# Reading an antibody's interface with CheD

Our target is CheD, a chemoreceptor glutamine deamidase from Ohtaekwangia. The site spans a helix, a short stretch of strand and the neighbouring loops, and the binder is an antibody Fv.

Target sequence: MRIKMLNINEMDVSAEPVVYICYGLGSCIGLFLADRTKGLSGGVHIPLPHLSGPSEWKDAISLIDELLQAFQAGGSDLNTLRAKVTGGAQVYGNQVGIGTQNAAVVLKQLCDRKVYIAATDLGGTVSRTARYNSHSGELGFHS

Starting design: VH: QVQLQESGPGLVKPSQTLSLTCTVSGDPRIVFFFNWIRQPPGKGLEYIGYIEDNGSTNYNPSLKSRVTISRDTSKNQFSLKLSSVTAADTAVYYCASLLGDYWGQGTLVTVSS VL: DVVMTQTPLSLPVTLGQPASISCKSSQSLVDEYGYTFLNWFQQRPGQSPKRLISLLSYRDSGVPDRFSGSGSGTDFTLKISRVEAEDVGVYYCWQDFYLPLTFGQGTKLEIK

Predicted complex (target, then binder):
């Protein structure tokens, strides 16, 4: 089974079995999508909720757009997608950091686009490494 | 689409425990952190505390000795308990998402003999 | 705790004229990425608060474009370019960077 590392801003969509890995999700979000009808899986590593103006960084809206467009190019309909979402940690004791904002924007974008959210593992104070197995649909963690 | 609804007794006697429940309907996974916020009649808003999906809580230090917030994920509910109430605890009580993008309608709790 | 101070506390405005509400925080609300964790809420009479603006300047869906937010790390402004009758209510700034979450005292906007 192929292993694919998704660094910040990176995405992939595959018709073949794959394990997607997002290392060290602090405030970042790992978003994983599956379409069992079309046999497609994909993922993306999202760093920021919003951007204004040009940047080397991408935001949640633009990355979700790119991921969904890649699924649609592969023949998916948005209503057959299942999402699993993880990350968005707040690693400081008395702060509500950008991780919470990331999670909120990603969840709202999925809901507004009618993408079914099958599972979440969001927030907390500890970063996590996510592993998504496209064959089993399983999302696992270690910190 | 998410809706939050507060429920519980509207009248509580002094020295008793105020107990409220917030029920989340629609897709509850969109709202993963939950606040309790209160507003005394004719006054401003006061943060009480929040609870995360994992059960971790944070309480306003001004209330922390009297506050317990808990979650029942099987019922899509979370609750507030405020012990040893006085007339100063009379307020409209709101549940809301942590970022304040979703609010319940609020419920008035009066503390009176 | 971060103290949020609003001015004015009472704001009578003529219909169709601009309005401006100031909010100051006792600490910077800016994170390492340059985001400012300052929000504006409207509470119409008898209603729950409704978020208008998040992260300093991002208008929520369905909020009219006559509402705008701006500021620096500790000084913030909500502007209404042309006040309409439906804008009557109390406006709160709210910081969501530090715990406990803290609110301004509110600004009551009324039509003259």
């Amino acid at each position: 089974m192929r292993i694919k590392m998704l660094n910040i801003n990176e995405m992939d969509v595959s018709a073949e079995p794959v394990v997607y890995i997002c290392y060290g999700l602090g405030s970042c979000i790992g978003l994983f999508l599956a379409d069992r009808t079309k046999g497609l899986s994909g993922g993306v590593h999202i760093p920021l909720p919003h951007l204004s103006g040009p940047s080397e960084w991408k935001d949640a809206i633009s990355l979700i757009d790119e991921l969904l467009q890649a699924f649609q190019a592969g023949g998916s309909d948005l209503n057959t997608l299942r999402a699993k979402v993880t990350g968005g940690a707040q690693v400081y004791g008395n702060q509500v950091g950008i991780g919470t904002q990331n999670a909120a924007v990603v969840l709202k974008q999925l809901c507004d686009r009618k993408v079914y959210i099958a599972a979440t593992d969001l927030g907390g104070t500890v970063s996590r490494t996510a592993r998504y197995n496209s064959h089993s649909g399983e999302l696992g963690f270690h910190s | 689409q998410v809706q939050l609804q507060e429920s519980g007794p509207g009248l509580v006697k002094p020295s008793q425990t105020l107990s409220l429940t917030c029920t989340v309907s629609g897709d509850p996974r969109i709202v993963f952190f939950f606040n309790w916020i209160r507003q005394p009649p004719g006054k401003g808003l006061e943060y009480i505390g929040y609870i995360e999906d994992n059960g971790s809580t944070n309480y306003n230090p001004s209330l922390k000795s009297r506050v317990t917030i808990s979650r029942d994920t099987s019922k899509n509910q979370f609750s507030l308990k405020l012990s040893s109430v006085t007339a100063a605890d009379t307020a409209v009580y709101y549940c809301a998402s942590l970022l304040g993008d979703y609010w319940g309608q609020g419920t008035l709790v009066t503390v009176s003999s | 705790d971060v103290v949020m101070t609003q001015t004015p506390l009472s704001l009578p405005v003529t219909l169709g004229q601009p309005a401006s509400i100031s909010c100051k925080s006792s600490q910077s609300l800016v994170d390492e990425y340059g985001y400012t964790f300052l929000n504006w809420f409207q509470q119409r009479p008898g209603q729950s608060p409704k978020r208008l603006i998040s992260l300093l300047s991002y208008r929520d869906s369905g909020v009219p474009d006559r509402f705008s937010g701006s500021g620096s790390g500790t000084d913030f402004t909500l502007k209404i370019s042309r006040v309409e009758a439906e804008d009557v209510g109390v406006y709160y700034c709210w910081q969501d960077f530090y715990l406990p979450l803290t609110f301004g005292q509110g600004t009551k906007l009324e039509i003259k």

Every structure and binding change you will meet here is a computational prediction rather than an observation. Binder residues carry HC or LC, for heavy or light chain, and unprefixed residues belong to CheD. Numbering runs sequentially along each chain. Each trial mutates the best design so far, which we call the baseline.

## 1. LC Y35→L and LC Y98→H

We begin with two tyrosines. LC Y35 rests against L48, P49 and I98 and hydrogen-bonds to the H50 backbone, while LC Y98 touches Q95.

With leucine and histidine in their places, predicted affinity is far lower, so we keep the starting design. No reliable pose emerges. Leucine cannot make that side-chain hydrogen bond, which may matter, but either mutation could be responsible.

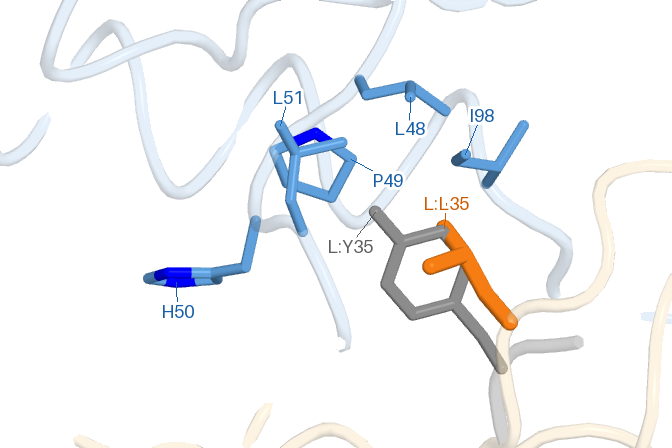
LC Y35→L, with the old side chain gray, the new one orange, and CheD's L48, P49, H50 and I98 blue. Each close-up shows one of several predicted models, with close polar atoms joined by dashes; a bond that most other predictions lack is treated as absent in the text.

## 2. LC Y35→G, LC Y58→M and LC F97→L

Here LC Y35 changes along with LC Y58, which lies against H50, and LC F97, which touches Q95 and pairs backbone to backbone with V96.

The modelled interaction gets much weaker, and the baseline stands. The complex is too uncertain to inspect, though removing three aromatic rings plausibly strips away much of the packing.

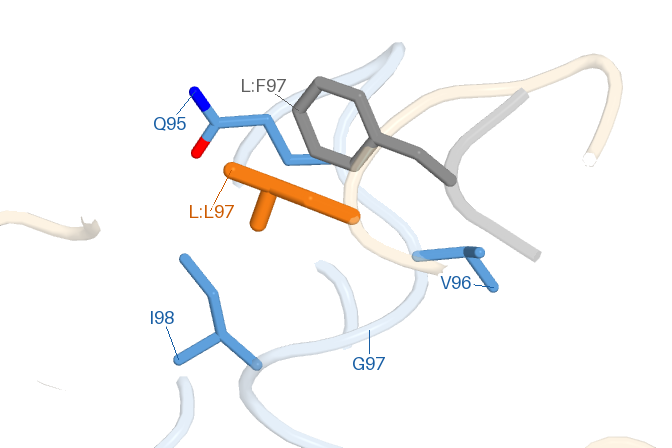
LC F97→L beside CheD's Q95, V96, G97 and I98.

## 3. LC E32→Q and LC Y58→R

LC E32 only grazes Y92, and LC Y58, as we saw, leans on H50.

This pair is predicted to strengthen binding, and both mutations enter the baseline. LC Q32 now hydrogen-bonds to Y92, while LC R58 keeps the packing on H50 and adds a hydrogen bond to it. Either new bond could explain the gain.

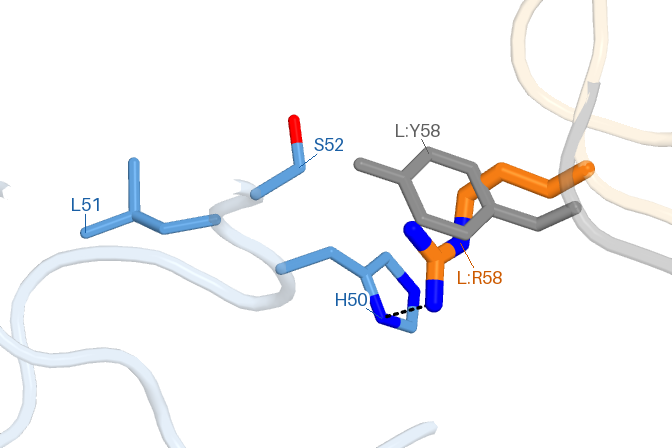
LC Y58→R beside CheD's H50, L51 and S52.

## 4. LC Q32→L, LC L55→S and LC D96→V

LC Q32 bonds to Y92, LC L55 sits against Q101, and LC D96 brushes V96 and Q101.

Predicted affinity is much lower, and we discard the set. Without a trustworthy pose we have only chemistry to go on: two polar groups become hydrocarbon, and serine offers Q101 less surface than leucine.

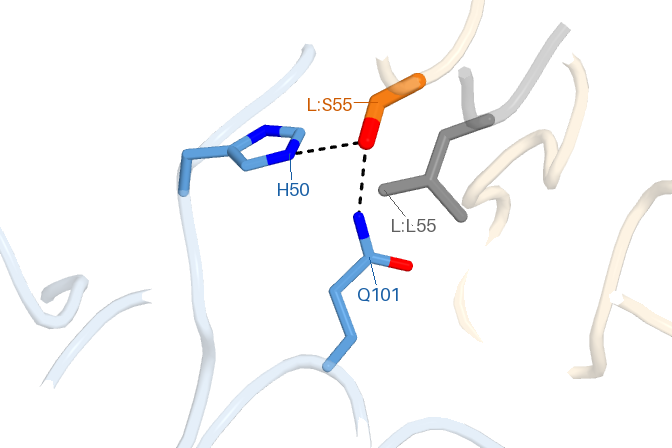
LC L55→S near CheD's H50 and Q101.

## 5. HC F33→R

Now turn to the heavy chain's first binding loop, where HC F33 lies against G123.

With arginine, the modelled interaction gets stronger, and we carry it forward. HC R33 hydrogen-bonds to T100. Nearby, HC E52 settles against G123, and HC F32 gains contact with T100 while losing L107 in this model. A long hydrogen-bond donor seems to suit this polar spot better than a phenyl ring.

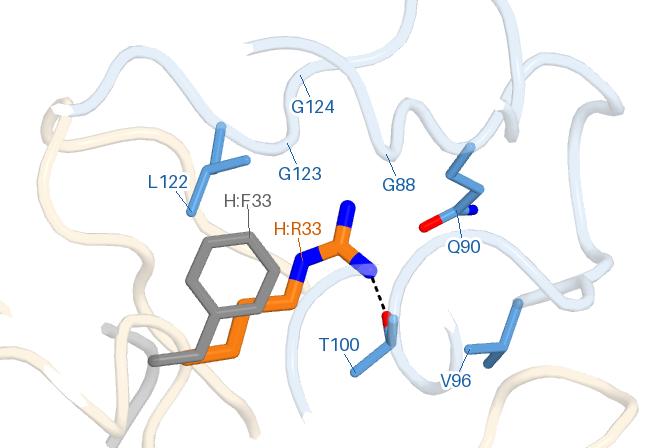
HC F33→R among CheD's Q90, T100, G123 and G124.

## 6. HC R33→E

What happens if we reverse the charge on that arginine, the partner of T100?

The mutation is predicted to weaken binding greatly, so arginine stays. Glutamate merely skims T100, G123 and G124. New backbone bonds appear elsewhere, but HC Y50 loses its hydrogen bond to Q90. Glutamate is shorter and cannot donate as arginine does, and it may also repel HC E52.

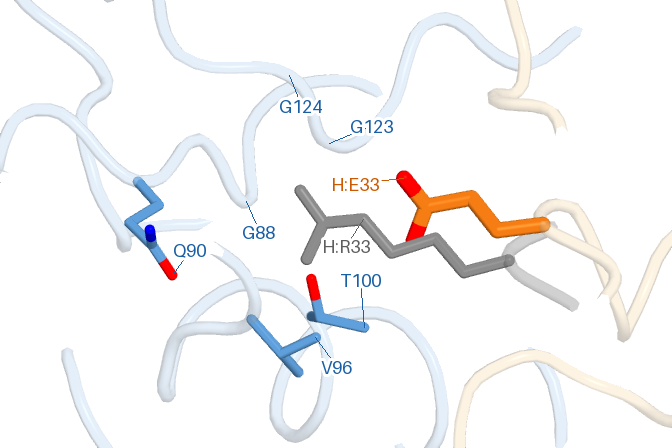
HC R33→E among CheD's Q90, T100, G123 and G124.

## 7. HC N54→D and HC L99→N

HC N54 lightly touches L122 and G124. HC L99, in the third heavy loop, presses on the helix at T100 and Q101.

Predicted affinity is far lower, and neither mutation is kept. The antibody adopts a different pose, with HC N99 hydrogen-bonding to Q101 and HC D54 finding no lasting partner. Lost leucine packing or the added charge may unsettle the original arrangement.

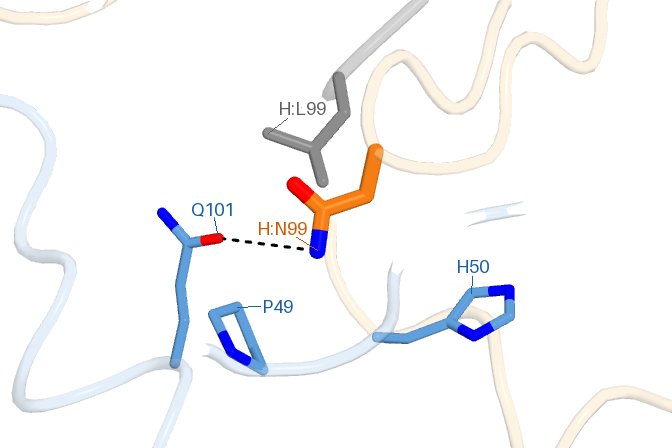
HC L99→N near CheD's P49, H50 and Q101, with the old binder laid onto the new pose.

## 8. LC F97→V

In the third light loop, LC F97 lays its side chain on Q95 and bonds through its backbone to V96.

Valine is predicted to weaken binding and is dropped. Both contacts survive, so they do not explain the result by themselves. Perhaps the smaller side chain covers Q95 less well; some heavy-chain packing on I117 and T100 also slips.

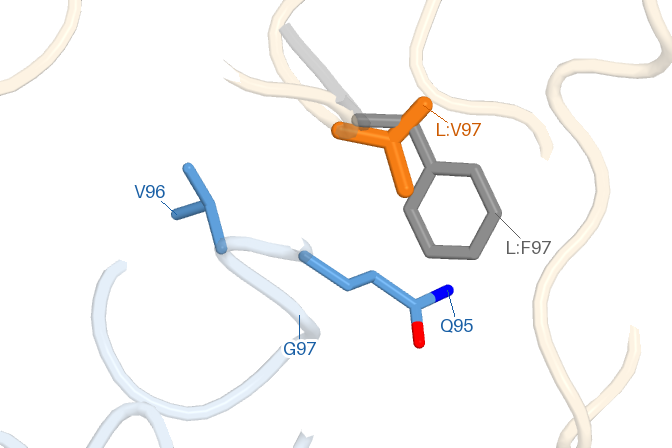
LC F97→V beside CheD's Q95, V96 and G97.

## 9. HC L98→V, HC D101→E and LC F97→Y

HC L98 touches T100, HC D101 has no stable partner on CheD, and LC F97 again meets Q95 and V96.

Predicted affinity is higher, and all three join the baseline. LC Y97 retains the old contacts and adds a hydrogen bond to Q95. HC V98 and HC E101 only graze T100 and A104, respectively, while HC L99 gains packing on A104. The tyrosine hydroxyl is an appealing explanation, but this trial does not isolate it.

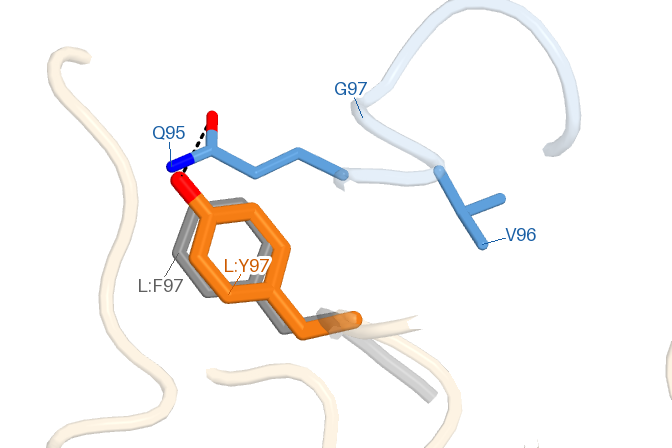
LC F97→Y beside CheD's Q95, V96 and G97.

## 10. HC I30→F and HC F32→M

These residues cover a largely hydrophobic patch. HC I30 meets L107 and C111, and HC F32 nestles among T100, A103, L107, L122 and G123.

The modelled interaction gets far weaker, leaving the baseline unchanged. HC F30 contacts I117 instead, and HC M32 misses L107 and G123. Neither now covers L107, which suggests that shape matters here as well as greasiness.

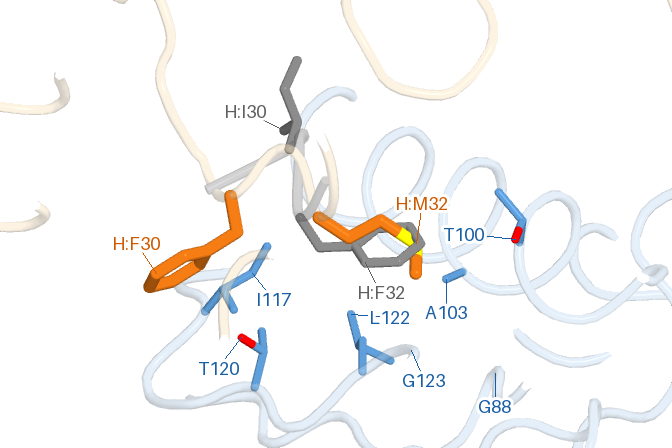
HC I30→F and HC F32→M near CheD's T100, A103, I117 and L122.

## 11. LC L55→H, LC Y97→L and LC Y98→L

LC L55 touches Q101. Both tyrosines rest on Q95, and LC Y97 also hydrogen-bonds to it.

Together the mutations are predicted to weaken binding, and we leave them behind. LC H55 bonds to H50 and Q101, and both leucines still reach Q95. However, the hydrogen bonds from LC Y97 to Q95 and from LC R58 to H50 disappear, perhaps outweighing the gains.

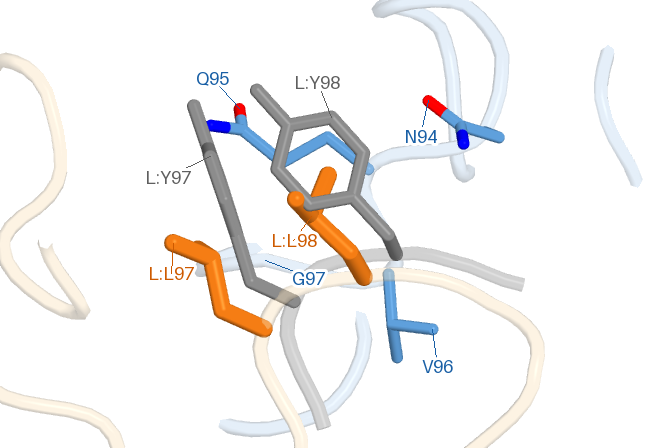
LC Y97→L and LC Y98→L along CheD's N94, Q95, V96 and G97.

## 12. HC F32→M, LC F37→D and LC Y98→P

HC F32 occupies the patch around L107 and L122, LC F37 covers G97 and I98, and LC Y98 lies on Q95.

Predicted affinity is much lower, so the baseline holds. The model cannot place the antibody with confidence. A charge beside I98, a proline constraining the loop, or the missing heavy-chain ring could each contribute.

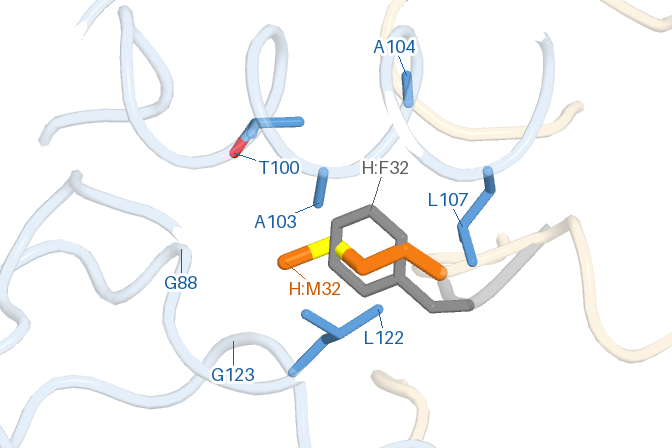
HC F32→M among CheD's T100, A103, L107 and L122.

## 13. HC I30→T and LC R58→H

HC I30 sits on L107 and C111, while LC R58 both packs against H50 and hydrogen-bonds to it.

The modelled interaction gets weaker, and we keep neither mutation. Threonine retains C111 but loses L107; histidine touches H50 without the bond. Each replacement may simply lack the reach of its predecessor.

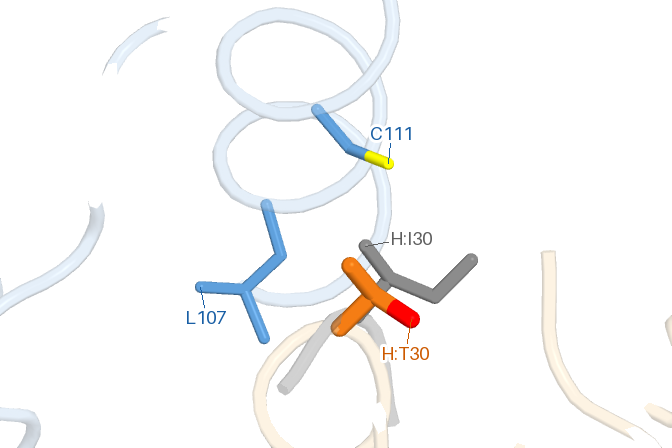
HC I30→T beside CheD's L107 and C111.

## 14. HC F32→M and LC L99→A

HC F32 bridges the helix and the L122–G123 segment. LC L99 lies against V96 and makes a backbone hydrogen bond with N94.

This combination is predicted to weaken binding sharply and is set aside. Methionine again misses L107 and G123. Alanine preserves the backbone bond but no longer reaches V96, so lost packing on either chain is a likely cause.

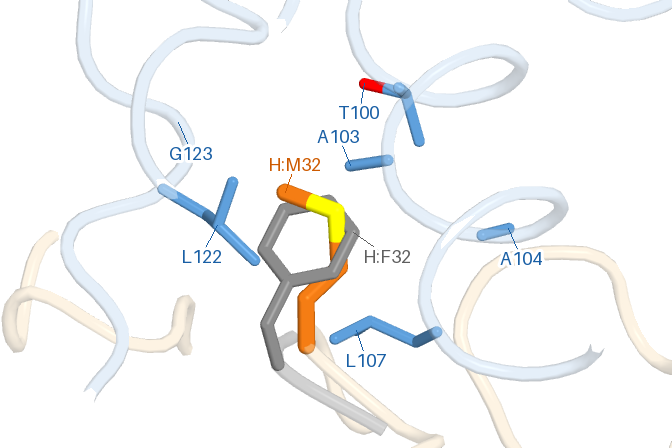
HC F32→M near CheD's A103, L107, L122 and G123.

## 15. HC R33→Y and LC Y97→H

In this baseline, HC R33 hydrogen-bonds to Q90 and T100, and LC Y97 to Q95 and the V96 backbone.

Predicted affinity is lower, and the baseline remains. HC Y33 rests on G123, as the original phenylalanine does, and LC H97 rests on Q95. Neither keeps those hydrogen bonds, and packing alone apparently cannot compensate.

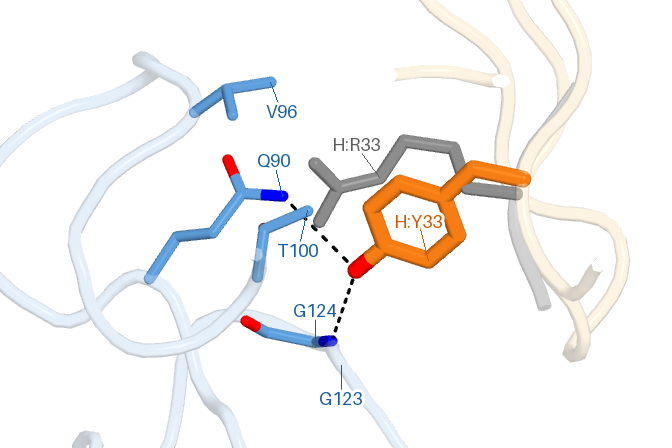
HC R33→Y among CheD's Q90, T100, G123 and G124.

## What CheD wants from a binder

The best design comes from trial 9, with predicted affinity far higher than at the start and a confidently modelled interface. It carries HC F33→R, HC L98→V, HC D101→E, LC E32→Q, LC Y58→R and LC F97→Y.

Final design: VH: QVQLQESGPGLVKPSQTLSLTCTVSGDPRIVFRFNWIRQPPGKGLEYIGYIEDNGSTNYNPSLKSRVTISRDTSKNQFSLKLSSVTAADTAVYYCASVLGEYWGQGTLVTVSS VL: DVVMTQTPLSLPVTLGQPASISCKSSQSLVDQYGYTFLNWFQQRPGQSPKRLISLLSRRDSGVPDRFSGSGSGTDFTLKISRVEAEDVGVYYCWQDYYLPLTFGQGTKLEIK

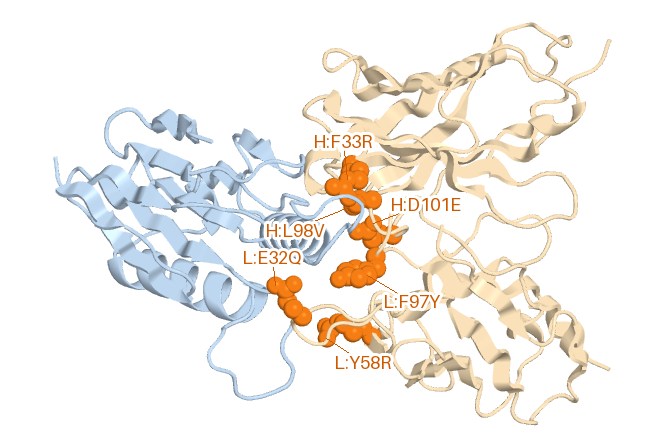
The final complex, with CheD pale blue, the binder pale orange, and side chains that differ from the start as orange spheres.

The predictions favor well-fitted hydrophobic side chains along the helix: HC I30 and HC F32 around L107, and HC L99 across T100, Q101 and A104. The light chain continues that surface, with the rings of LC Y33, LC Y35 and LC F37 around I98, LC Y98 on Q95, and LC L99 on V96.

Around this packing, they favor side chains that can reach a hydrogen-bond partner: HC R33 for Q90 and T100, LC R58 for H50, and LC Y97 for Q95. Single mutations support arginine at HC 33 and a ring over valine at LC 97. The other preferences are inferred from grouped mutations or contacts alone.

So, on these predictions, avoid an acid at HC 33, and be wary of shrinking the packing residues or making them polar. Even a conservative swap deserves caution, since every combination containing HC F32→M has far lower predicted affinity.